# Substitutions in a nanobody against a Crp-like helix-turn-helix protein

The target, a Crp-like helix-turn-helix protein from Nocardiopsis: MTVITVEEYSFFQAQELALVLPLFRLSATEYDVWNTLLGHMAHGGRVPLSRADLAQRLNIKPEVVSRATGRLRELGLIWRLNRSLWQINPQIAFKGTAAEWTEAINTTPDDVPEIPLPDYKVRPPRRTITARHRHLEPVD

The starting nanobody: EVQLVESGGGLVQAGGSLRLSCAASGSIPRGGGVGWYRQAPGKQRVVVASILGFGMIDYSNSVKGRFTISRDNAKNTVYLQMNSLKPEDTAVYYCWLSQGKGREYWGQGTQVTVSS

The predicted pose of the binder on its target:
């Protein structure tokens, strides 16, 4: 017998991420890859797709997929569990039990970057900063 | 180095209500997790209610519809409103906060005892 609940057969994506996502200036290909990963999310926020699978589904070259997933990883949106499995960051979307979700939040790997959640009211101009630092550029 | 201090526990009759509070010593990070766990005598500590990531709320099945988690960001405080309490809700309740990456913090716990 199948027990159907909203939590078991859907995923949640944070509304706040949707408001911030355009600030990342993702390419069309990067958005396509991101939405493909979300659409294939399984239990635990896991996505059982290889880079080759993504390339085939999107009809793009594997190196294009590698660059797109690399960008998403730099933003902290996903990380790779193995060559055929991705983890969607549980801070932004999840499918599973309460215990599984709290565990996933707590055990985010050390090498996953913080998702950049800028406090700008207006999208900043394209990058002009040459220094590597954590300060947000002033918008006045 | 976040400190968490619970309050609001106590003895209550079955069917009664309690409200737990958890004061955090600093800002509750966006993107992490806050919540309430409980540990009944002889049992493992388990999650009861949580606010995860960017505001996503979740409850264990045993408390859905009876408990409500909330937060007041201005006061750095997390609340658990517990209604229709049952003897099986008797436990030590712990406030929990995670910044991810293995950085989690626990309060000292507050006893909730529900008598028949």

The site includes the target's loop around Gln91, a helix carrying Ala98, Trp101, Thr102 and Asn106, the loop that follows it, and a patch near Phe12 and Glu16. Numbering is sequential along each chain and follows no antibody scheme. All structures and outcomes are computed, and none has been confirmed by experiment. Each design modifies the baseline, the best binder so far.

## S50N, G53L, F54Y and Y59L

In the binder's CDR2, Phe54 rests against target Gln91, Ile92 and Leu117. Its neighbours only graze the target: Ser50 at Thr102, Gly53 at Gln91 and Ile105, and Tyr59 at Ala98. The predicted effect is strongly affinity-reducing, so the baseline stays. No reliable complex emerges, and no single substitution can be blamed.

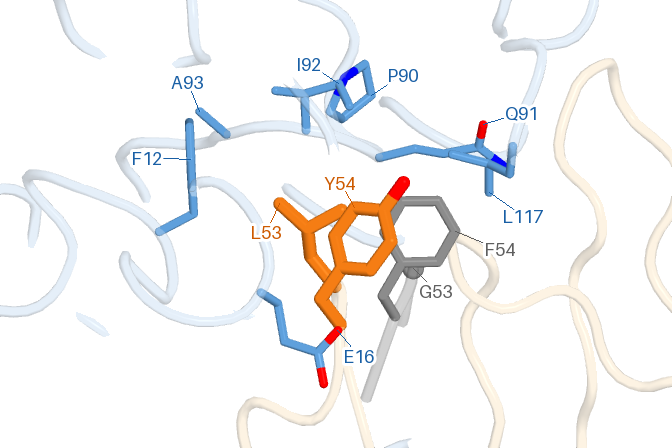
F54Y and G53L, with old side chains in gray, new ones in orange, and target residues including Gln91, Ile92 and Leu117 in blue. Throughout, dashed lines are the polar contacts of just the one model drawn; a bond that most other predictions lack is treated as absent in the text.

## G55F

Binder Gly55, in CDR2, has no lasting target contact. Against the baseline, the variant is predicted to bind far more weakly and is dropped. Its position on the target is uncertain, and the contacts offer no explanation.

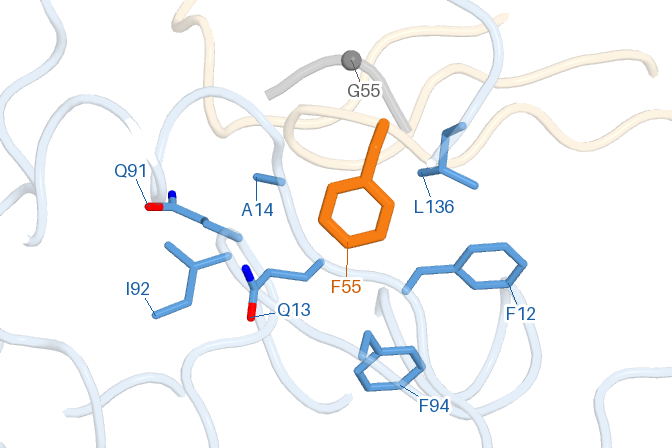
G55F with target Phe12, Gln13, Ala14 and Phe94.

## G102N

Binder Gly102, in CDR3, shares a main-chain hydrogen bond with target Asn106. With asparagine here, the complex is expected to form more readily, and this becomes the baseline. Asn102 keeps the bond and reaches target Thr107, which may outweigh the loss of binder Glu104's hydrogen bond to Asn106.

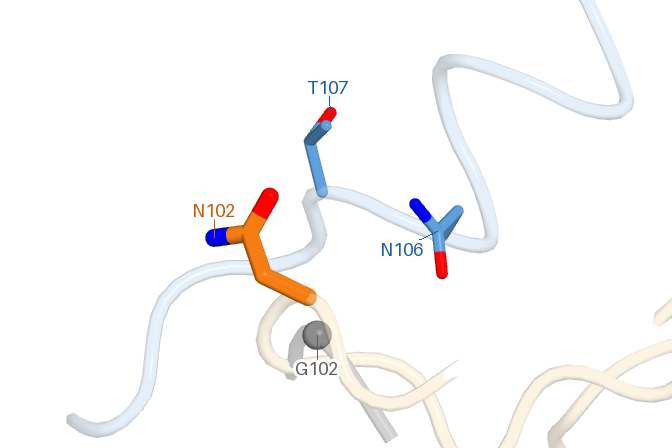
G102N with target Asn106 and Thr107.

## G31N, L52S, G53S and D58L

The backbone of binder Gly31, in CDR1, bonds to target Gln91. In CDR2, Leu52 lies against target Trp101, Thr102 and Ile105, Gly53 brushes Gln91 and Ile105, and Asp58 meets Ala98 and Trp101. The set is predicted to enhance affinity, and all four enter the baseline.

Asn31 keeps its bond, touches target Thr108 and Glu114, and bonds to the backbone of Val112. Binder Ser52, Ser53 and Gly32 all gain hydrogen bonds with Gln91. Leu58 offers Ala98 and Trp101 a nonpolar partner in place of a charge. Both the polar network and the hydrophobic match may help, but their contributions cannot be separated.

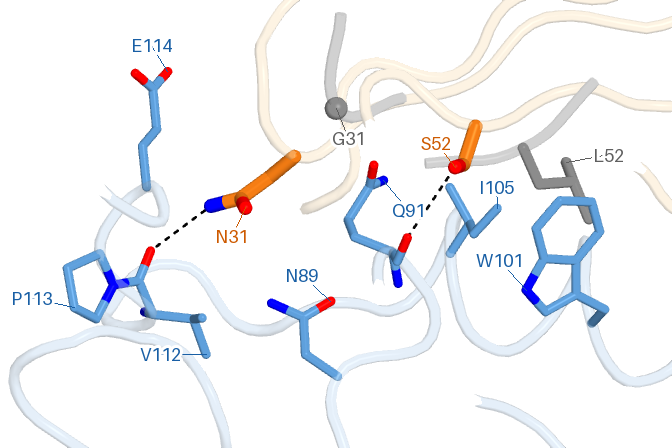
G31N and L52S with target Gln91, Trp101, Val112 and Glu114.

## S52V, M56L, L58W and G100Y

Binder Ser52 bonds to the backbone of target Gln91 and touches Trp101. Met56 spans target Phe12 to Ala14, Ile92, Ala93 and Trp101, Leu58 covers Ala98 and Trp101, and CDR3's Gly100 skims Ile105, Asn106 and Thr108. Predicted binding is much weaker, and the baseline holds. No dependable arrangement is found; added bulk or the missing serine hydroxyl could be responsible.

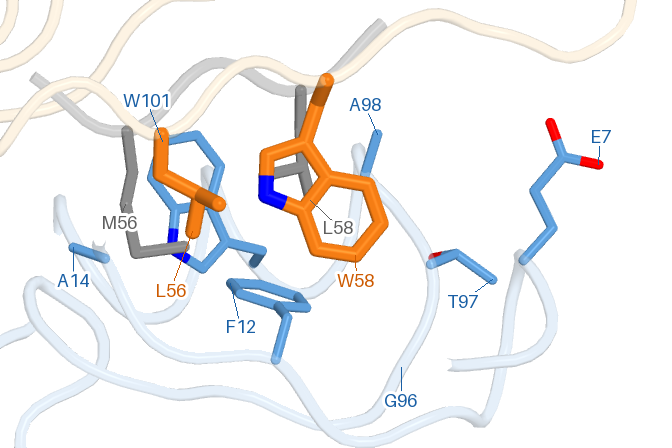
M56L and L58W with target Phe12, Ala14, Ala98 and Trp101.

## G55F

Binder Gly55 still lacks a steady partner in the current baseline. With phenylalanine, the complex is expected to form about as readily, so glycine stays. The ring finds no regular contact, and binder Phe54 loses a backbone bond to target Gln91. The contrast with the earlier G55F suggests that tolerance depends on the surrounding sequence.

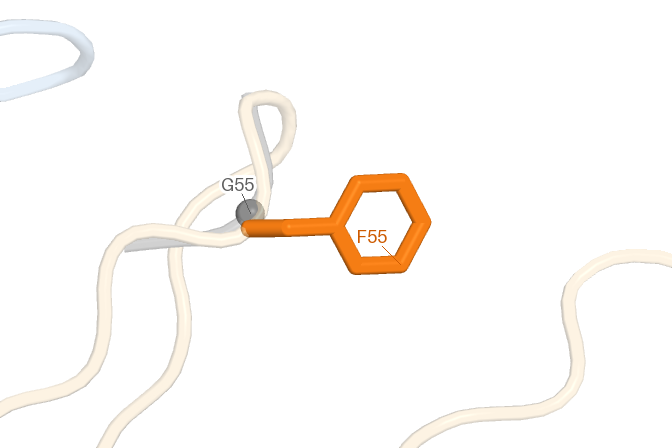
G55F, with no target residue near enough to draw.

## S52E

Binder Ser52 sits against target Gln91 and Trp101, bonding to the former's backbone. The substitution is predicted to reduce affinity sharply and is discarded. No credible complex results, perhaps because a long, charged side chain cannot fit this enclosed spot.

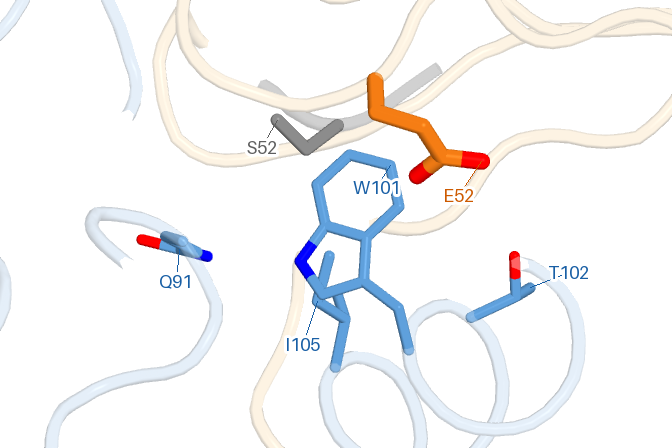
S52E with target Gln91, Trp101, Thr102 and Ile105.

## G32S

Binder Gly32 bonds to target Gln91 through its backbone. Variant and baseline are predicted to bind alike, and the baseline remains. Ser32 keeps this bond, which needs no side chain. Binder Met56 gains target Phe94, while Arg30 and Asn31 lose bonds to the target's Ile115 and Val112, possibly an even trade.

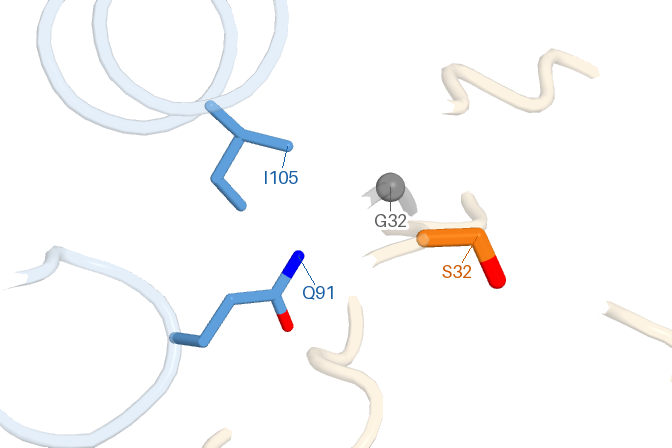
G32S with target Gln91 and Ile105.

## S52L, F54L, L58N and S98F

Binder Ser52 engages target Gln91 and Trp101, and Phe54 contacts Ala14, Glu16, Gln91, Ile92, Ile115 and Leu117. Leu58 meets target Ala98 and Trp101, while CDR3's Ser98 bonds to Asn106. The complex is expected to form far less readily, and the set is rejected. Without a trustworthy structure, we can only suspect that too many established contacts change at once.

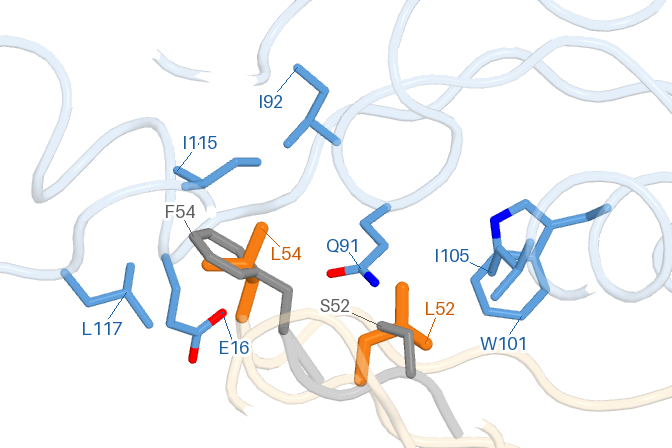
F54L and S52L with target Gln91, Ile92, Trp101 and Leu117.

## G32L

Binder Gly32 contributes its backbone bond to target Gln91. The predicted effect is neutral, so leucine is not kept. Leu32 trades the bond for side-chain contact with target Gln91, Ile105 and Thr108. Binder Ser53 gains a bond to Gln91 while Asn31 loses one, so gains and losses may cancel.

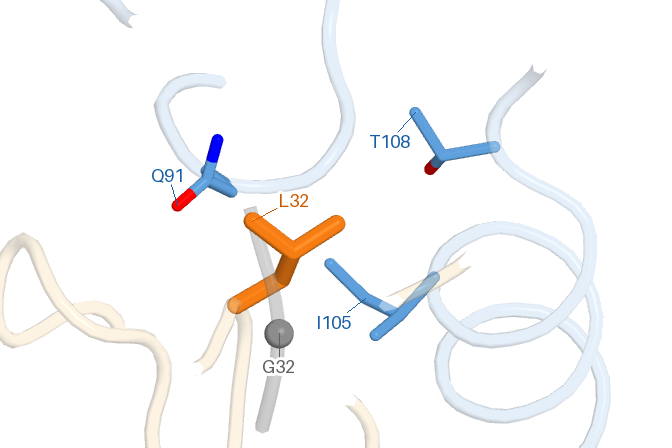
G32L with target Gln91, Ile105 and Thr108.

## R30E, N31D, S52G and Y59F

Binder Arg30 touches target Glu114 and Leu117 and bonds to Ile115's backbone. Asn31 bonds to target Gln91 and Val112, Ser52 bonds to Gln91, and Tyr59 grazes Ala98. Predicted binding matches the baseline, which stays.

Both new acids sit near the like charge of target Glu114, Gly52 makes little contact, and Phe59 remains peripheral. New contacts from binder Tyr37, Leu58 and Trp96 to target Thr102, Phe94 and Ile105, respectively, may compensate.

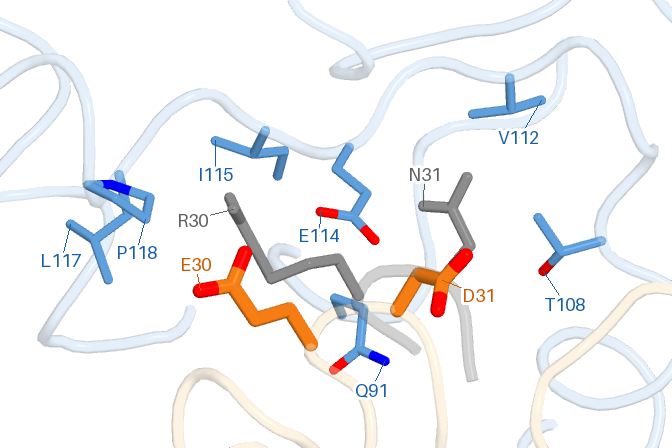
N31D and R30E with target Gln91, Val112, Glu114 and Leu117.

## K101R

Binder Lys101, in CDR3, makes main-chain bonds with target Asn106 and Thr108 and lies against Asp110. With arginine, the complex is expected to form about as readily, and lysine stays. Arg101 keeps these contacts and adds a salt bridge to Asp110, which may be too exposed to water to matter.

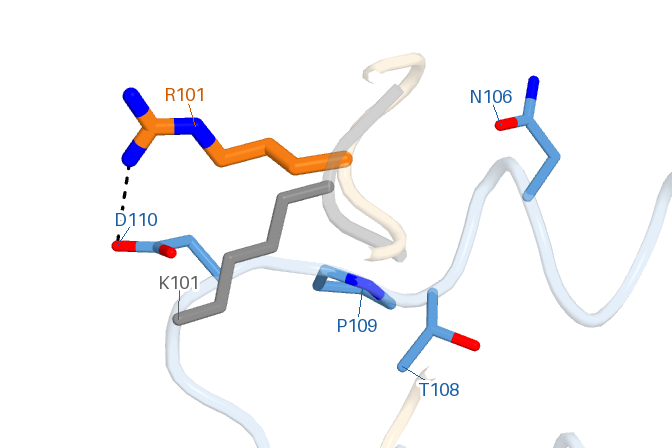
K101R with target Asn106, Thr108 and Asp110.

## I57A

Binder Ile57, in CDR2, only brushes target Trp101. The substitution is predicted to enhance affinity and joins the baseline. Ala57 has no steady contact itself. Binder Arg30 gains a backbone bond to target Gln91, Tyr37 settles against Thr102, and Leu58 reaches Phe94, while Phe54 loses its bond to Gln91 and Met56 leaves Trp101. The benefit is probably indirect, through repositioning of the loops.

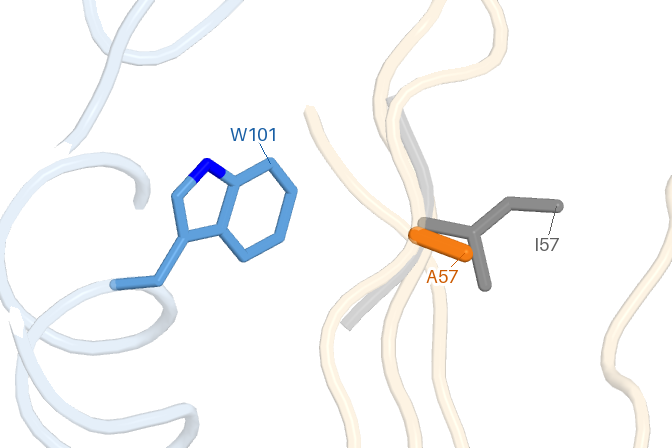
I57A with target Trp101.

## K101E

Binder Lys101 pairs its backbone with target Asn106 and Thr108, beside Asp110. The variant is predicted to bind like the baseline and is not adopted. Glu101 keeps both bonds, touches target Pro109 and bonds to Asp110's backbone despite their like charges. Since lysine, arginine and glutamate perform similarly, the main chain probably does the work.

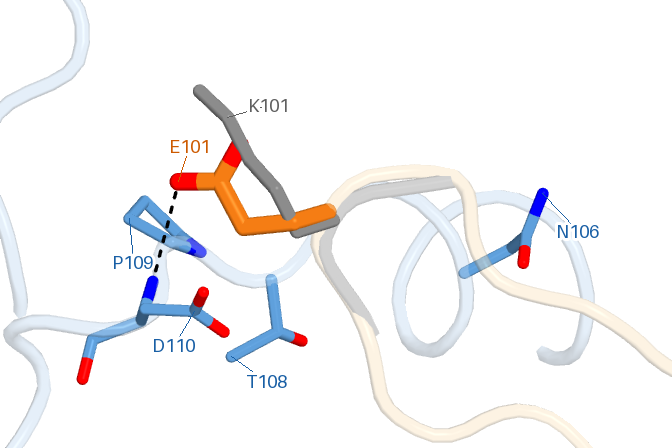
K101E with target Asn106, Thr108, Pro109 and Asp110.

## S53L, F54Y, L58Y and N102W

Binder Ser53 and Asn102 make backbone bonds to target Gln91 and Asn106, respectively. Phe54 occupies the patch around target Ile92 and Leu117, and Leu58 meets Phe94, Ala98 and Trp101. The complex is expected to form much less readily, so the baseline stands.

Both bonds survive, Tyr58 keeps the same partners, and Trp102 touches target Thr107. Tyr54, however, loses target Ala14 and Ile115. Four larger side chains may fit less snugly, though none is isolated here.

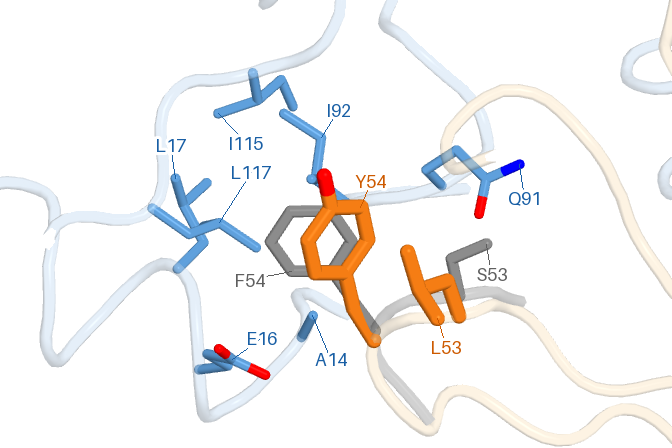
F54Y and S53L with target Ala14, Gln91, Ile92 and Ile115.

## S98Y

Binder Ser98 touches and hydrogen-bonds to target Asn106. The predicted effect is affinity-reducing, and serine stays. Tyr98 contacts target Ile105 and bonds to Asn106's backbone, but binder Lys101 loses its main-chain bonds to Asn106 and Thr108. The ring probably pushes CDR3 away from that pairing.

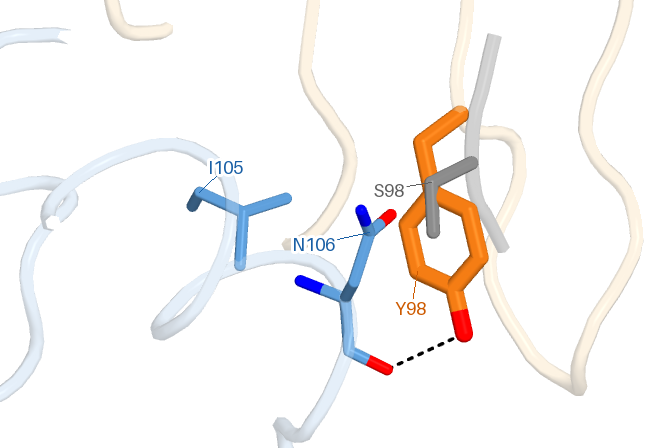
S98Y with target Ile105 and Asn106.

## L58Y

Binder Leu58 rests against target Phe94, Ala98 and Trp101. The variant is predicted to bind more weakly and is set aside. Tyr58 has the same partners, so contacts alone do not explain the drop. This substitution may also have contributed to the earlier decline alongside S53L, F54Y and N102W.

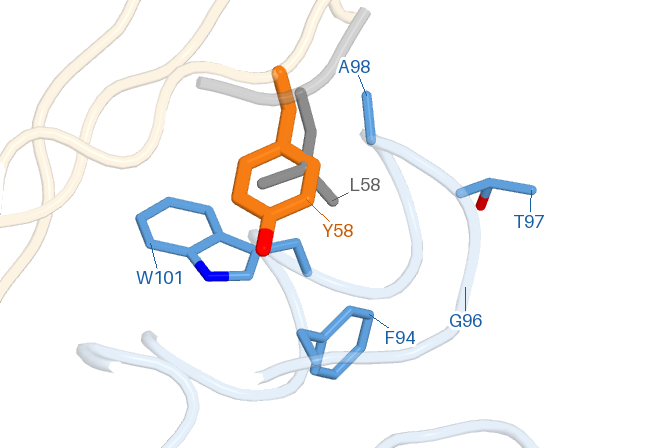
L58Y with target Phe94, Ala98 and Trp101.

## S52E

In the baseline carrying Ala57, binder Ser52 still bonds to target Gln91 and touches Trp101. With glutamate, the complex is expected to form far less readily, and serine remains. Glu52 keeps only Trp101, and binder Met56 loses target Ile92 and Ala93. This supports the inference that a long acid displaces CDR2.

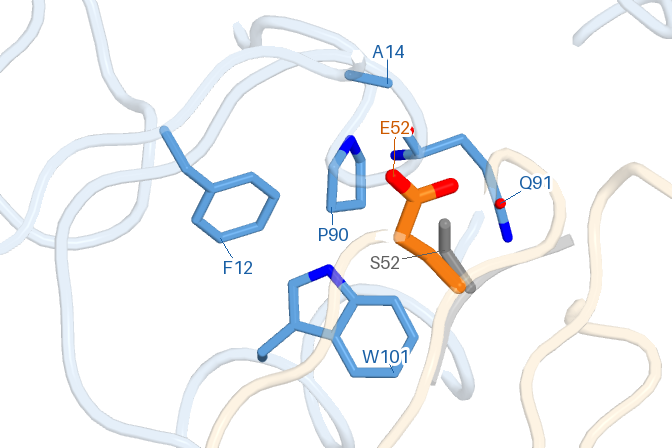
S52E with target Gln91, Trp101 and Phe12.

## What the target wants from a binder

The best design carries G31N, L52S, G53S, I57A, D58L and G102N. Its modelled interface is confident, and it is predicted to bind far better than the starting nanobody.

Its sequence: EVQLVESGGGLVQAGGSLRLSCAASGSIPRNGGVGWYRQAPGKQRVVVASISSFGMALYSNSVKGRFTISRDNAKNTVYLQMNSLKPEDTAVYYCWLSQGKNREYWGQGTQVTVSS

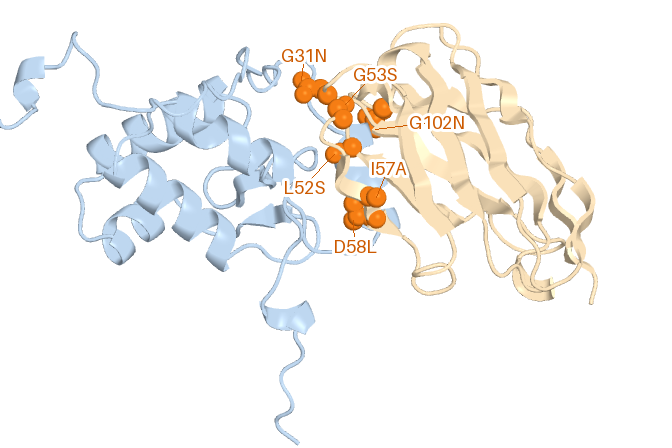
The whole final complex, with the target pale blue, the binder pale orange and side chains that differ from the start as orange spheres.

The predictions favor a binder that surrounds target Gln91 with hydrogen bonds, mostly from the backbone of positions 30 to 32 and 53, joined by a small serine at 52. They favor nonpolar side chains alongside: binder Phe54 by target Ile92 and Leu117, Met56 by Phe12 and Ala93, and Leu58 by Phe94, Ala98 and Trp101. A small alanine is preferred to isoleucine at binder position 57.

Along the target's helix, binder Tyr37, Val47 and Trp96 remain as supports, though they are never varied. CDR3 does best with a small, polar Ser98 and with Asn102, preserving main-chain pairing with target Asn106 and Thr108. Binder positions 32 and 101 tolerate varied side chains without predicted gain.

The clearest things to avoid are glutamate at binder position 52 and tyrosine at 58 or 98. Introducing several bulky residues at once around CDR2 also fares poorly in these predictions.